A protein surface that mixes acidic side chains with oily ones poses a chemical problem: a binder must cover the greasy patches without leaving nearby charges stripped of water and unpaired. The target here, a sequence from a Gag-pol polyprotein of Pentapetalae, offers such a surface to a helical minibinder of 90 residues. All structures and binding effects below are computed predictions, not experimental findings.

Target: MFALGNAMTKFNGLNYADWSEKIQFQLGVMNLDMALIMDEKPAAITEDSTEDEKALLEDWERSNRLSLNLMRMTMADNVKPSIPNTENAREFMKNIKKFLSNKFEMKDMGVFEKT

Starting binder: SILSSKEARKLIRYLFADISKMIRQSGNSKEIVKKYKRQIARLSKDYAEYLFKRLENEIAYLERNGYSENAIKEVKKLRDLALKRLKELQ

Structure prediction before any mutation:
């Protein structure tokens, strides 16, 4: 069993704050949180792109793909159908927040945190 | 000279490992800023922005969860170094 999902409680629709915090921690440890953190996807590669620009986009794309995989893998099966699919990790997190807002009337200031 | 993408990723990985260690231990918190100051000053614009935003998230997490003010202060100094670099590159 791969260790990533083994130590995490799945998102069940009620534990967003705890789940989201653990997702962000796990992605940060692996340096895979770039796609969630950066405001914009890096520019598309052209013939004039430097090796560093190519590496940056590669980092972002890997972060985007693997963070989506981690988020989906750690969601309960009865919740997944309610969250619109997307190929963009930041958009997927926004879809989760919208789902919570519609169900629990979350405040405008972003993520509603529970103790 | 500006760090390559590989060097920047390595720097950031080591930095956050050391932040985690500092937070778990009541040790030499002042050494983390000294250790990383020069390398942060060599980040490209994109990696300086990434580091700044990630440190902002770390500070918010630490404050929300009641970690020591001394540890948070050192992480804020690191955030300020990343911001300084980002401003230099504008």
């Amino acid at each position: 069993m791969f260790a990533l999902g083994n130590a995490m409680t799945k998102f069940n629709g009620l534990n967003y704050a705890d789940w989201s915090e653990k997702i962000q921690f796990q992605l940060g440890v692996m340096n895979l949180d770039m796609a969630l953190i950066m405001d914009e996807k890096p520019a598309a590669i052209t013939e004039d792109s430097t090796e560093d620009e190519k590496a940056l986009l590669e980092d972002w794309e890997r972060s985007n793909r693997l963070s989506l995989n981690l988020m989906r893998m750690t969601m309960a099966d009865n919740v997944k159908p309610s969250i619109p699919n997307t190929e963009n990790a930041r958009e997927f997190m926004k879809n989760i927040k919208k789902f919570l807002s519609n169900k629990f009337e979350m405040k405008d200031m972003g993520v509603f945190e529970k103790t | 000279s500006i760090l390559s993408s590989k060097e920047a990723r390595k720097l950031i990985r080591y930095l956050f490992a050391d932040i985690s260690k500092m937070i778990r231990q009541s040790g030499n918190s002042k050494e983390i800023v000294k250790k990383y100051k020069r390398q942060i000053a060599r980040l490209s614009k994109d990696y300086a922005e990434y580091l700044f935003k990630r440190l902002e998230n770390e500070i918010a997490y630490l404050e929300r969860n009641g970690y020591s003010e001394n540890a948070i202060k050192e992480v804020k100094k690191l955030r300020d170094l990343a911001l300084k670099r980002l401003k230099e590159l504008q």

The binder meets the target mainly through helix 3, with help from helix 1. Every swap is in the binder, and each variant is compared with the working design, the best one so far.

## Variant 1: position 54

Does R to Q at position 54 make this a weaker binder?

Result: Yes, it is predicted to be weaker. On helix 3, binder R54 hydrogen-bonds to the target's N31 and G28 backbone. With the shorter, neutral glutamine, no reliable binding arrangement emerges, so lost charge or reach is only a possible cause.

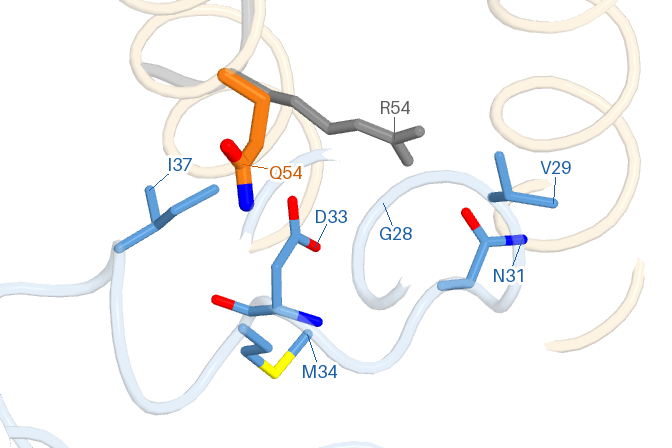
R to Q at position 54, overlaid on the earlier pose near target G28, N31 and D33, with the old side chain gray, the new one orange and target residues blue. These views use one predicted model apiece and draw its polar contacts as dashes; only those that persist from model to model count as bonds in the text.

## Variant 2: position 54

Does R to K at position 54 make the binder stickier?

Result: Yes, far stickier in the prediction. Lysine keeps the hydrogen bonds to target G28 and N31, and now lies against target D33 and forms a salt bridge with it. Its compact charged tip probably fits among these partners better than arginine's broad one. This becomes the working design.

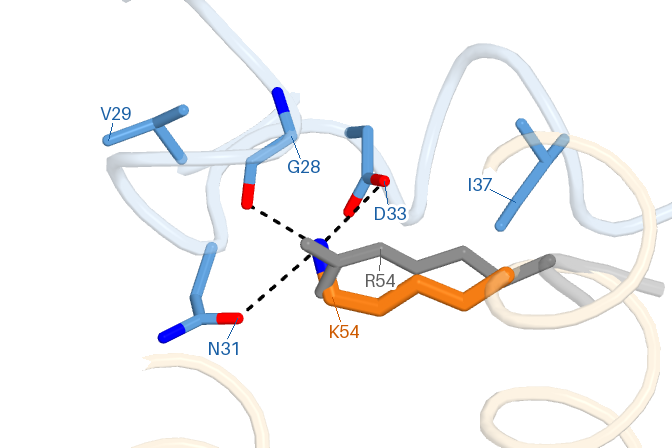
R to K at position 54, near target G28, N31 and D33.

## Variant 3: positions 46 and 65

How do D to N at position 46 and N to D at position 65 affect recognition of the target?

Result: Predicted recognition looks essentially the same. Both sit on helix 3. Binder residue 46 rests on target L56 either way, while residue 65 gives up only a glancing contact with target E21. Neither swap is kept.

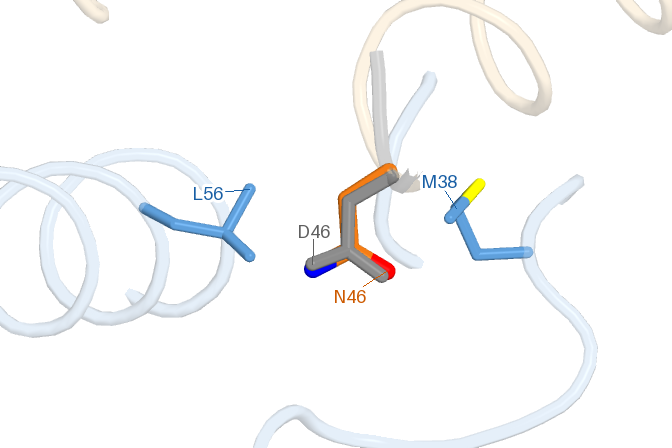
D to N at position 46, near target M38 and L56.

## Variant 4: position 46

Suppose D to N at position 46 is introduced alone. What happens to binding?

Result: Little change is predicted. The similarly shaped asparagine leans on target L56 just as aspartate does, suggesting that charge matters little here.

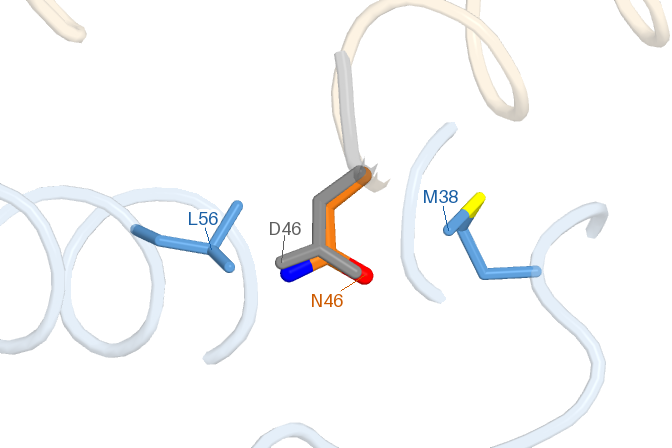
The lone swap of D to N at position 46, beside target M38 and L56.

## Variant 5: positions 58 and 65

Do E to L at position 58 and N to H at position 65 weaken binding?

Result: No, modelled binding is stronger. Binder E58, on helix 3, has no lasting target contact, whereas leucine settles against target F25, a natural hydrophobic partner. Binder H65 turns a faint touch on target E21 into a hydrogen bond. Elsewhere, binder K53 gains a hydrogen bond to the target's I37 backbone. Neither swap can be credited alone, and both join the working design.

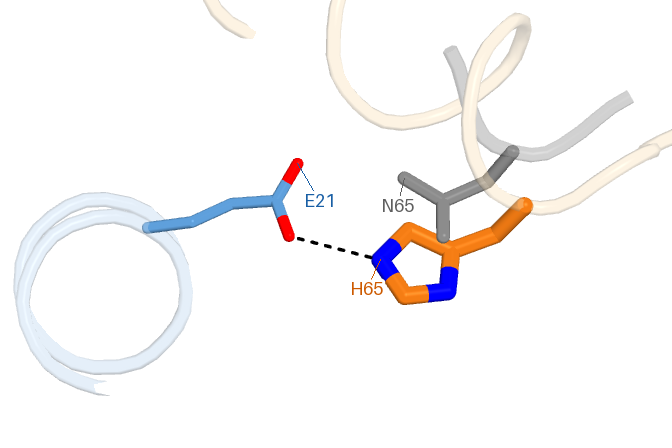
N to H at position 65, near target E21.

## Variant 6: positions 58 and 64

Do L to W at position 58 and R to K at position 64 make the binder stickier?

Result: No, it is predicted to be about equally sticky. Binder W58 covers target V29 as well as F25, and binder K64, on helix 3, preserves arginine's salt bridge with target E21. The extra bulk brings no evident benefit in this pairing, so the working design stands.

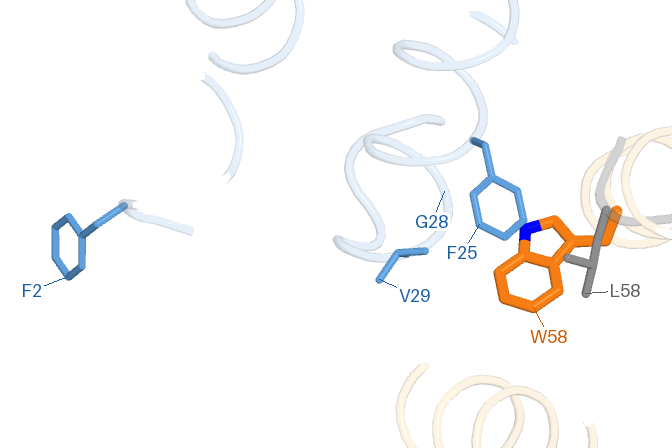
L to W at position 58, near target F25 and V29.

## Variant 7: position 57

What does N to L at position 57 do to recognition?

Result: Recognition is essentially unchanged in the model. Binder N57, on helix 3, only grazes target Q24 and I37, while leucine sits against I37. Binder K53 loses its hydrogen bond to the target backbone, as it does in many variants with differing outcomes, so that loss alone explains little.

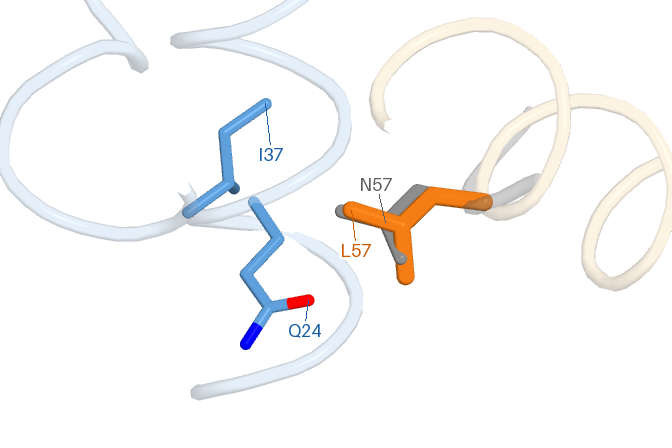
N to L at position 57, near target Q24 and I37.

## Variant 8: positions 57 and 64

Suppose N to S at position 57 comes with R to Q at position 64. What happens to binding?

Result: It is expected to weaken. The small binder S57 falls out of contact, and binder Q64 only brushes target E21, without the salt bridge. The missing charge is a plausible cause, though the swaps are not separated.

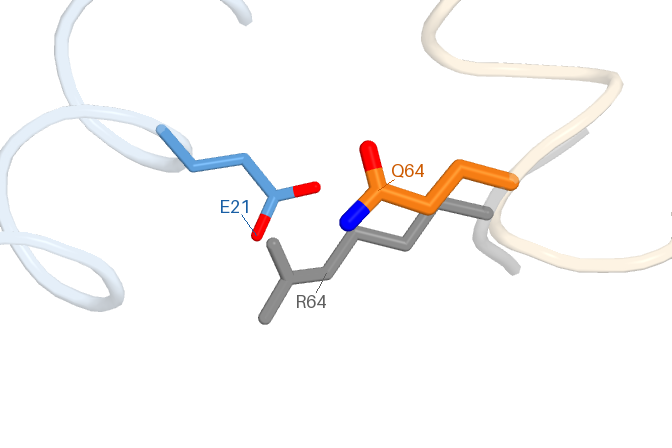
R to Q at position 64, near target E21.

## Variant 9: position 47

Does Y to I at position 47 make this a weaker binder?

Result: Yes, weaker by prediction. Binder Y47, on helix 3, lies against target M34 and L56 and hydrogen-bonds to target D59. Isoleucine scarcely reaches the hydrophobic pair and has no hydroxyl, so oiliness alone seems insufficient.

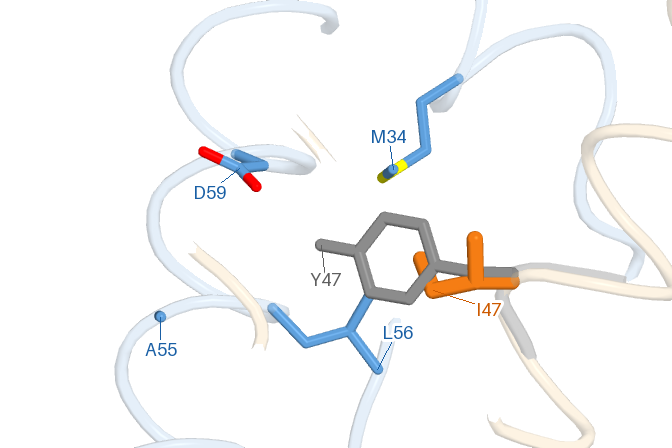
Y to I at position 47, near target M34, L56 and D59.

## Variant 10: position 57

Does N to Q at position 57 make the binder stickier?

Result: No, it is computed to be less sticky. Yet the longer glutamine hydrogen-bonds to target Q24 and presses against Q24 and I37. Binder S5 and K53 lose some contact elsewhere, but the contacts offer no clear explanation.

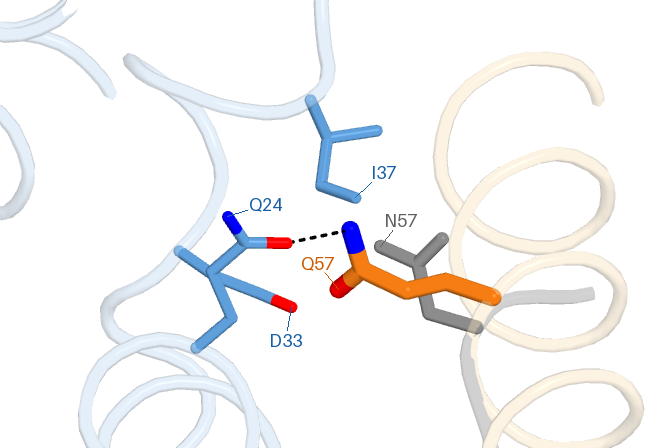
N to Q at position 57, near target Q24, D33 and I37.

## Variant 11: position 12

How does I to T at position 12 affect recognition?

Result: Predicted recognition suffers. Binder I12, on helix 1, hardly meets target N31, and threonine contacts it more fully, which does not explain the decline. Isoleucine may instead help support the binder's own fold.

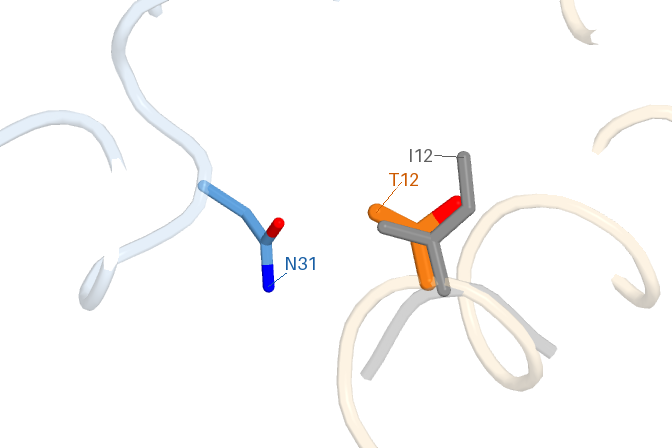
I to T at position 12, near target N31.

## Variant 12: position 50

Suppose Y to F at position 50 is introduced. What happens to binding?

Result: It is predicted to weaken sharply. On helix 3, either ring nestles against target D33, M34, I37 and M38, but only tyrosine can hydrogen-bond to D33. Phenylalanine probably covers that carboxylate without replacing the water it displaces.

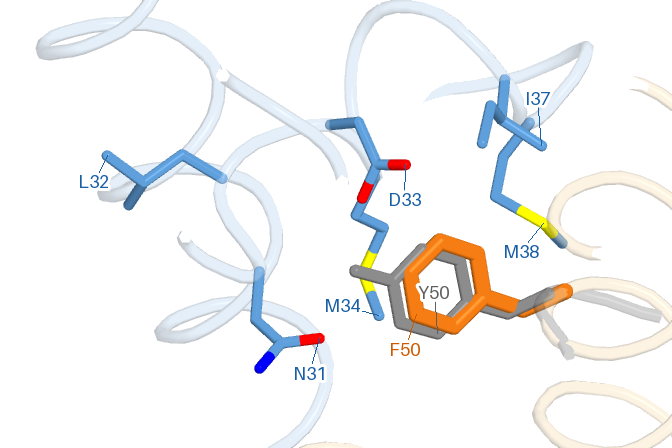
Y to F at position 50, near target D33, M34, I37 and M38.

## Variant 13: positions 12 and 23

Do I to Q at position 12 and I to Q at position 23 weaken binding?

Result: Yes, modelled binding is weaker. Before and after, binder residue 12 skims target N31 and residue 23 makes no stable contact, but binder K54 loses its hydrogen bond to N31. Making these helix 1 residues polar may disturb the binder's internal packing.

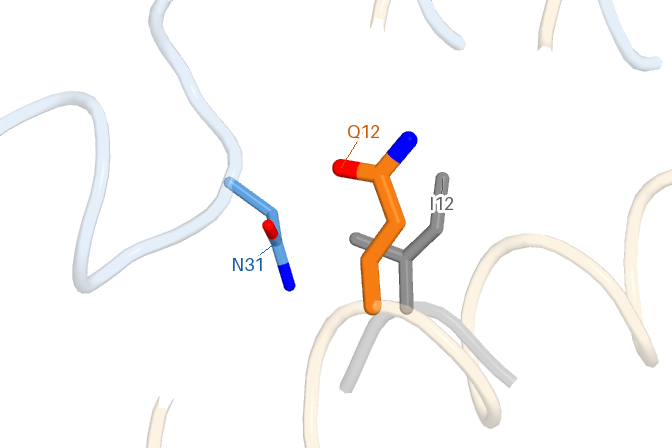
I to Q at position 12, near target N31.

## Variant 14: positions 12 and 53

Do I to E at position 12 and K to A at position 53 make the binder stickier?

Result: No, far less sticky in the prediction. Binder E12 brings a negative charge close to target D33. On helix 3, binder A53 loses lysine's salt bridge with target D39, its backbone hydrogen bond and most of its contact with target I37. Either swap could contribute.

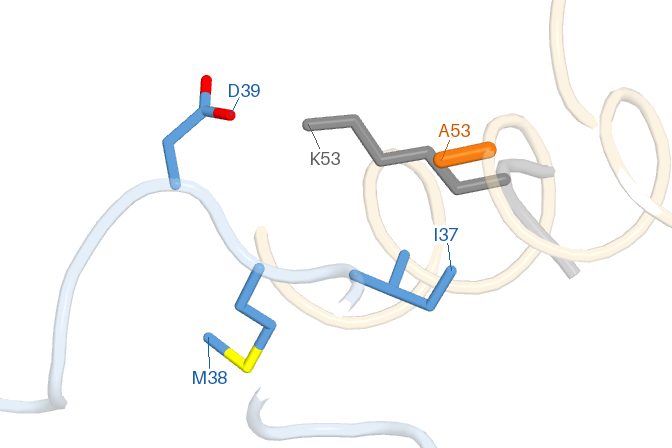
K to A at position 53, near target I37, M38 and D39.

## Variant 15: position 50

What does Y to H at position 50 do to recognition?

Result: Recognition suffers in the model. Histidine keeps the hydrogen bond to target D33 and the contacts with M34, I37 and M38, but no longer lies against D33, and binder K54 loses its bond to target N31. The decline is smaller than with phenylalanine, suggesting that both the hydrogen bond and tyrosine's shape matter.

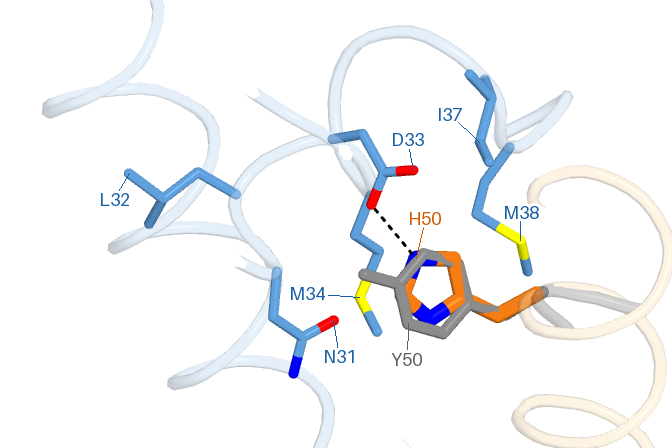
Y to H at position 50, near target D33, M34, I37 and M38.

## Variant 16: positions 13 and 47

Suppose R to H at position 13 comes with Y to N at position 47. What happens to binding?

Result: It is expected to weaken. Binder residue 13, on helix 1, stays at the fringe of target N31. Binder N47 loses target M34 and D59 and only brushes L56. This echoes the isoleucine variant, making the lost tyrosine the likelier cause.

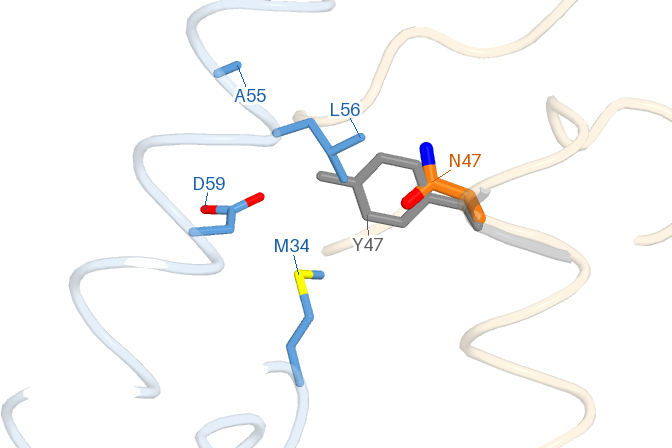
Y to N at position 47, near target M34, L56 and D59.

## Variant 17: position 49

Does E to F at position 49 make this a weaker binder?

Result: No, predicted binding is about the same. On helix 3, phenylalanine keeps glutamate's contact with target M38 and removes a negative charge near target D39. However, binder K53 loses its salt bridge with D39, so the effects may cancel.

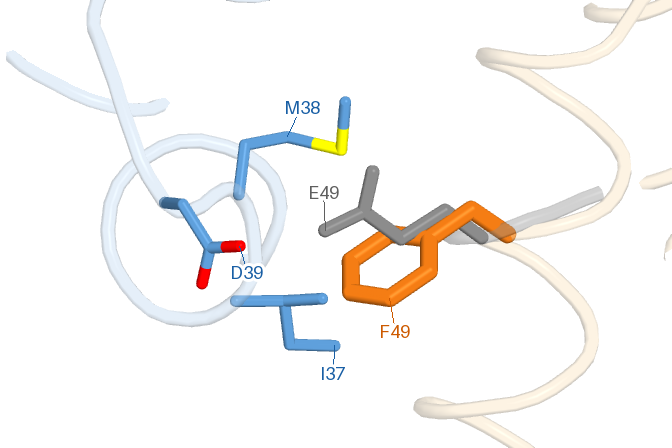
E to F at position 49, near target I37, M38 and D39.

## Variant 18: positions 46 and 49

Do D to N at position 46 and E to W at position 49 make the binder stickier?

Result: No, it is computed to be less sticky. Both new residues touch target M38, while binder Y50 loses that contact and binder K53 loses its salt bridge. The phenylalanine variant shares these losses, so they cannot be the whole explanation. Tryptophan's bulk is a suspect, since N46 alone changes little in the earlier working design.

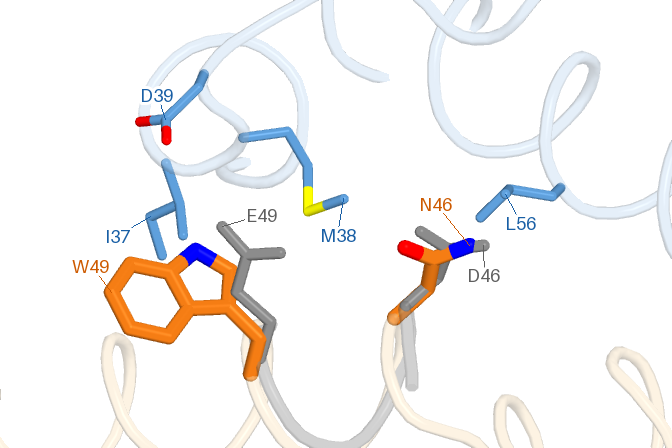
E to W at position 49 and D to N at position 46, near target M38, D39 and L56.

## Variant 19: position 61

How does Y to V at position 61 affect recognition?

Result: Predicted recognition suffers. Binder Y61, on helix 3, spans target E21 and F25, whereas valine touches only E21. The short, branched side chain probably cannot replace the contact between aromatic residues.

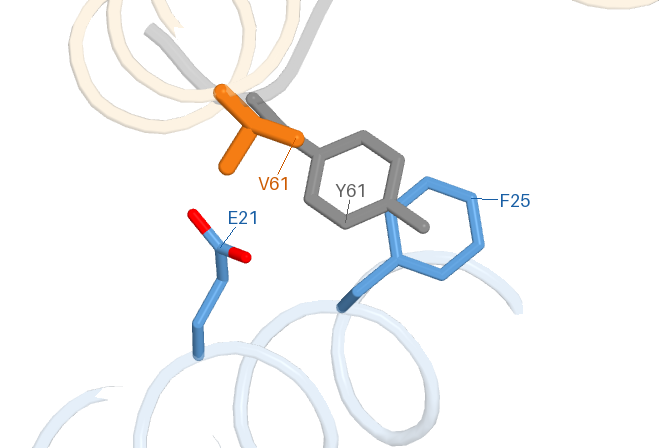
Y to V at position 61, near target E21 and F25.

## The final design

The best design is variant 5, which carries R to K at position 54, E to L at position 58 and N to H at position 65. It is predicted to bind far better than the starting binder, with a confidently modelled interface.

Final binder: SILSSKEARKLIRYLFADISKMIRQSGNSKEIVKKYKRQIARLSKDYAEYLFKKLENLIAYLERHGYSENAIKEVKKLRDLALKRLKELQ

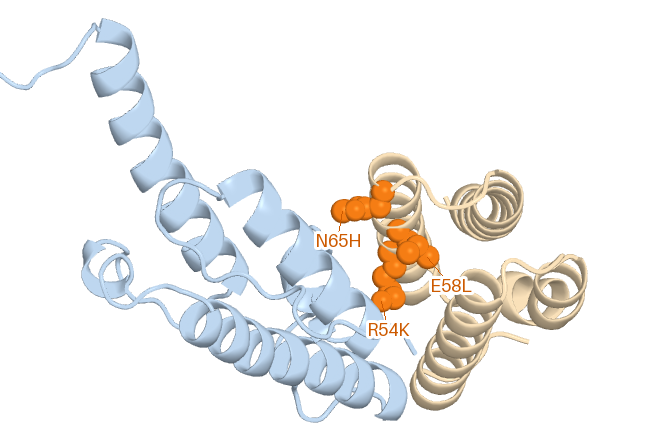
The whole final complex, with the target pale blue, the binder pale orange and side chains that differ from the start as orange spheres.

## What this target wants

The predictions favor a helix that covers the target's hydrophobic residues while supplying partners for its acids. At the center, they favor lysine at binder position 54, reaching target G28, N31 and D33, and tyrosines at 47 and 50, whose rings cover oily side chains while their hydroxyls meet target D59 and D33.

Near target F25, they favor a hydrophobic residue at binder position 58 and an aromatic one at 61. Evidence from paired swaps also supports lysine at 53 for target D39, and a positive charge at 64 with histidine at 65 for target E21. On helix 1, binder S5 and R9 meet target D52 and D59, though neither is varied.

Binder positions 46, 49 and 57 tolerate some swaps without a predicted gain. The predictions argue against shrinking the interface tyrosines, removing the hydrogen-bond donor at 50, placing glutamine at 54 or 57, and making position 12 polar. An added contact does not by itself mean better predicted binding.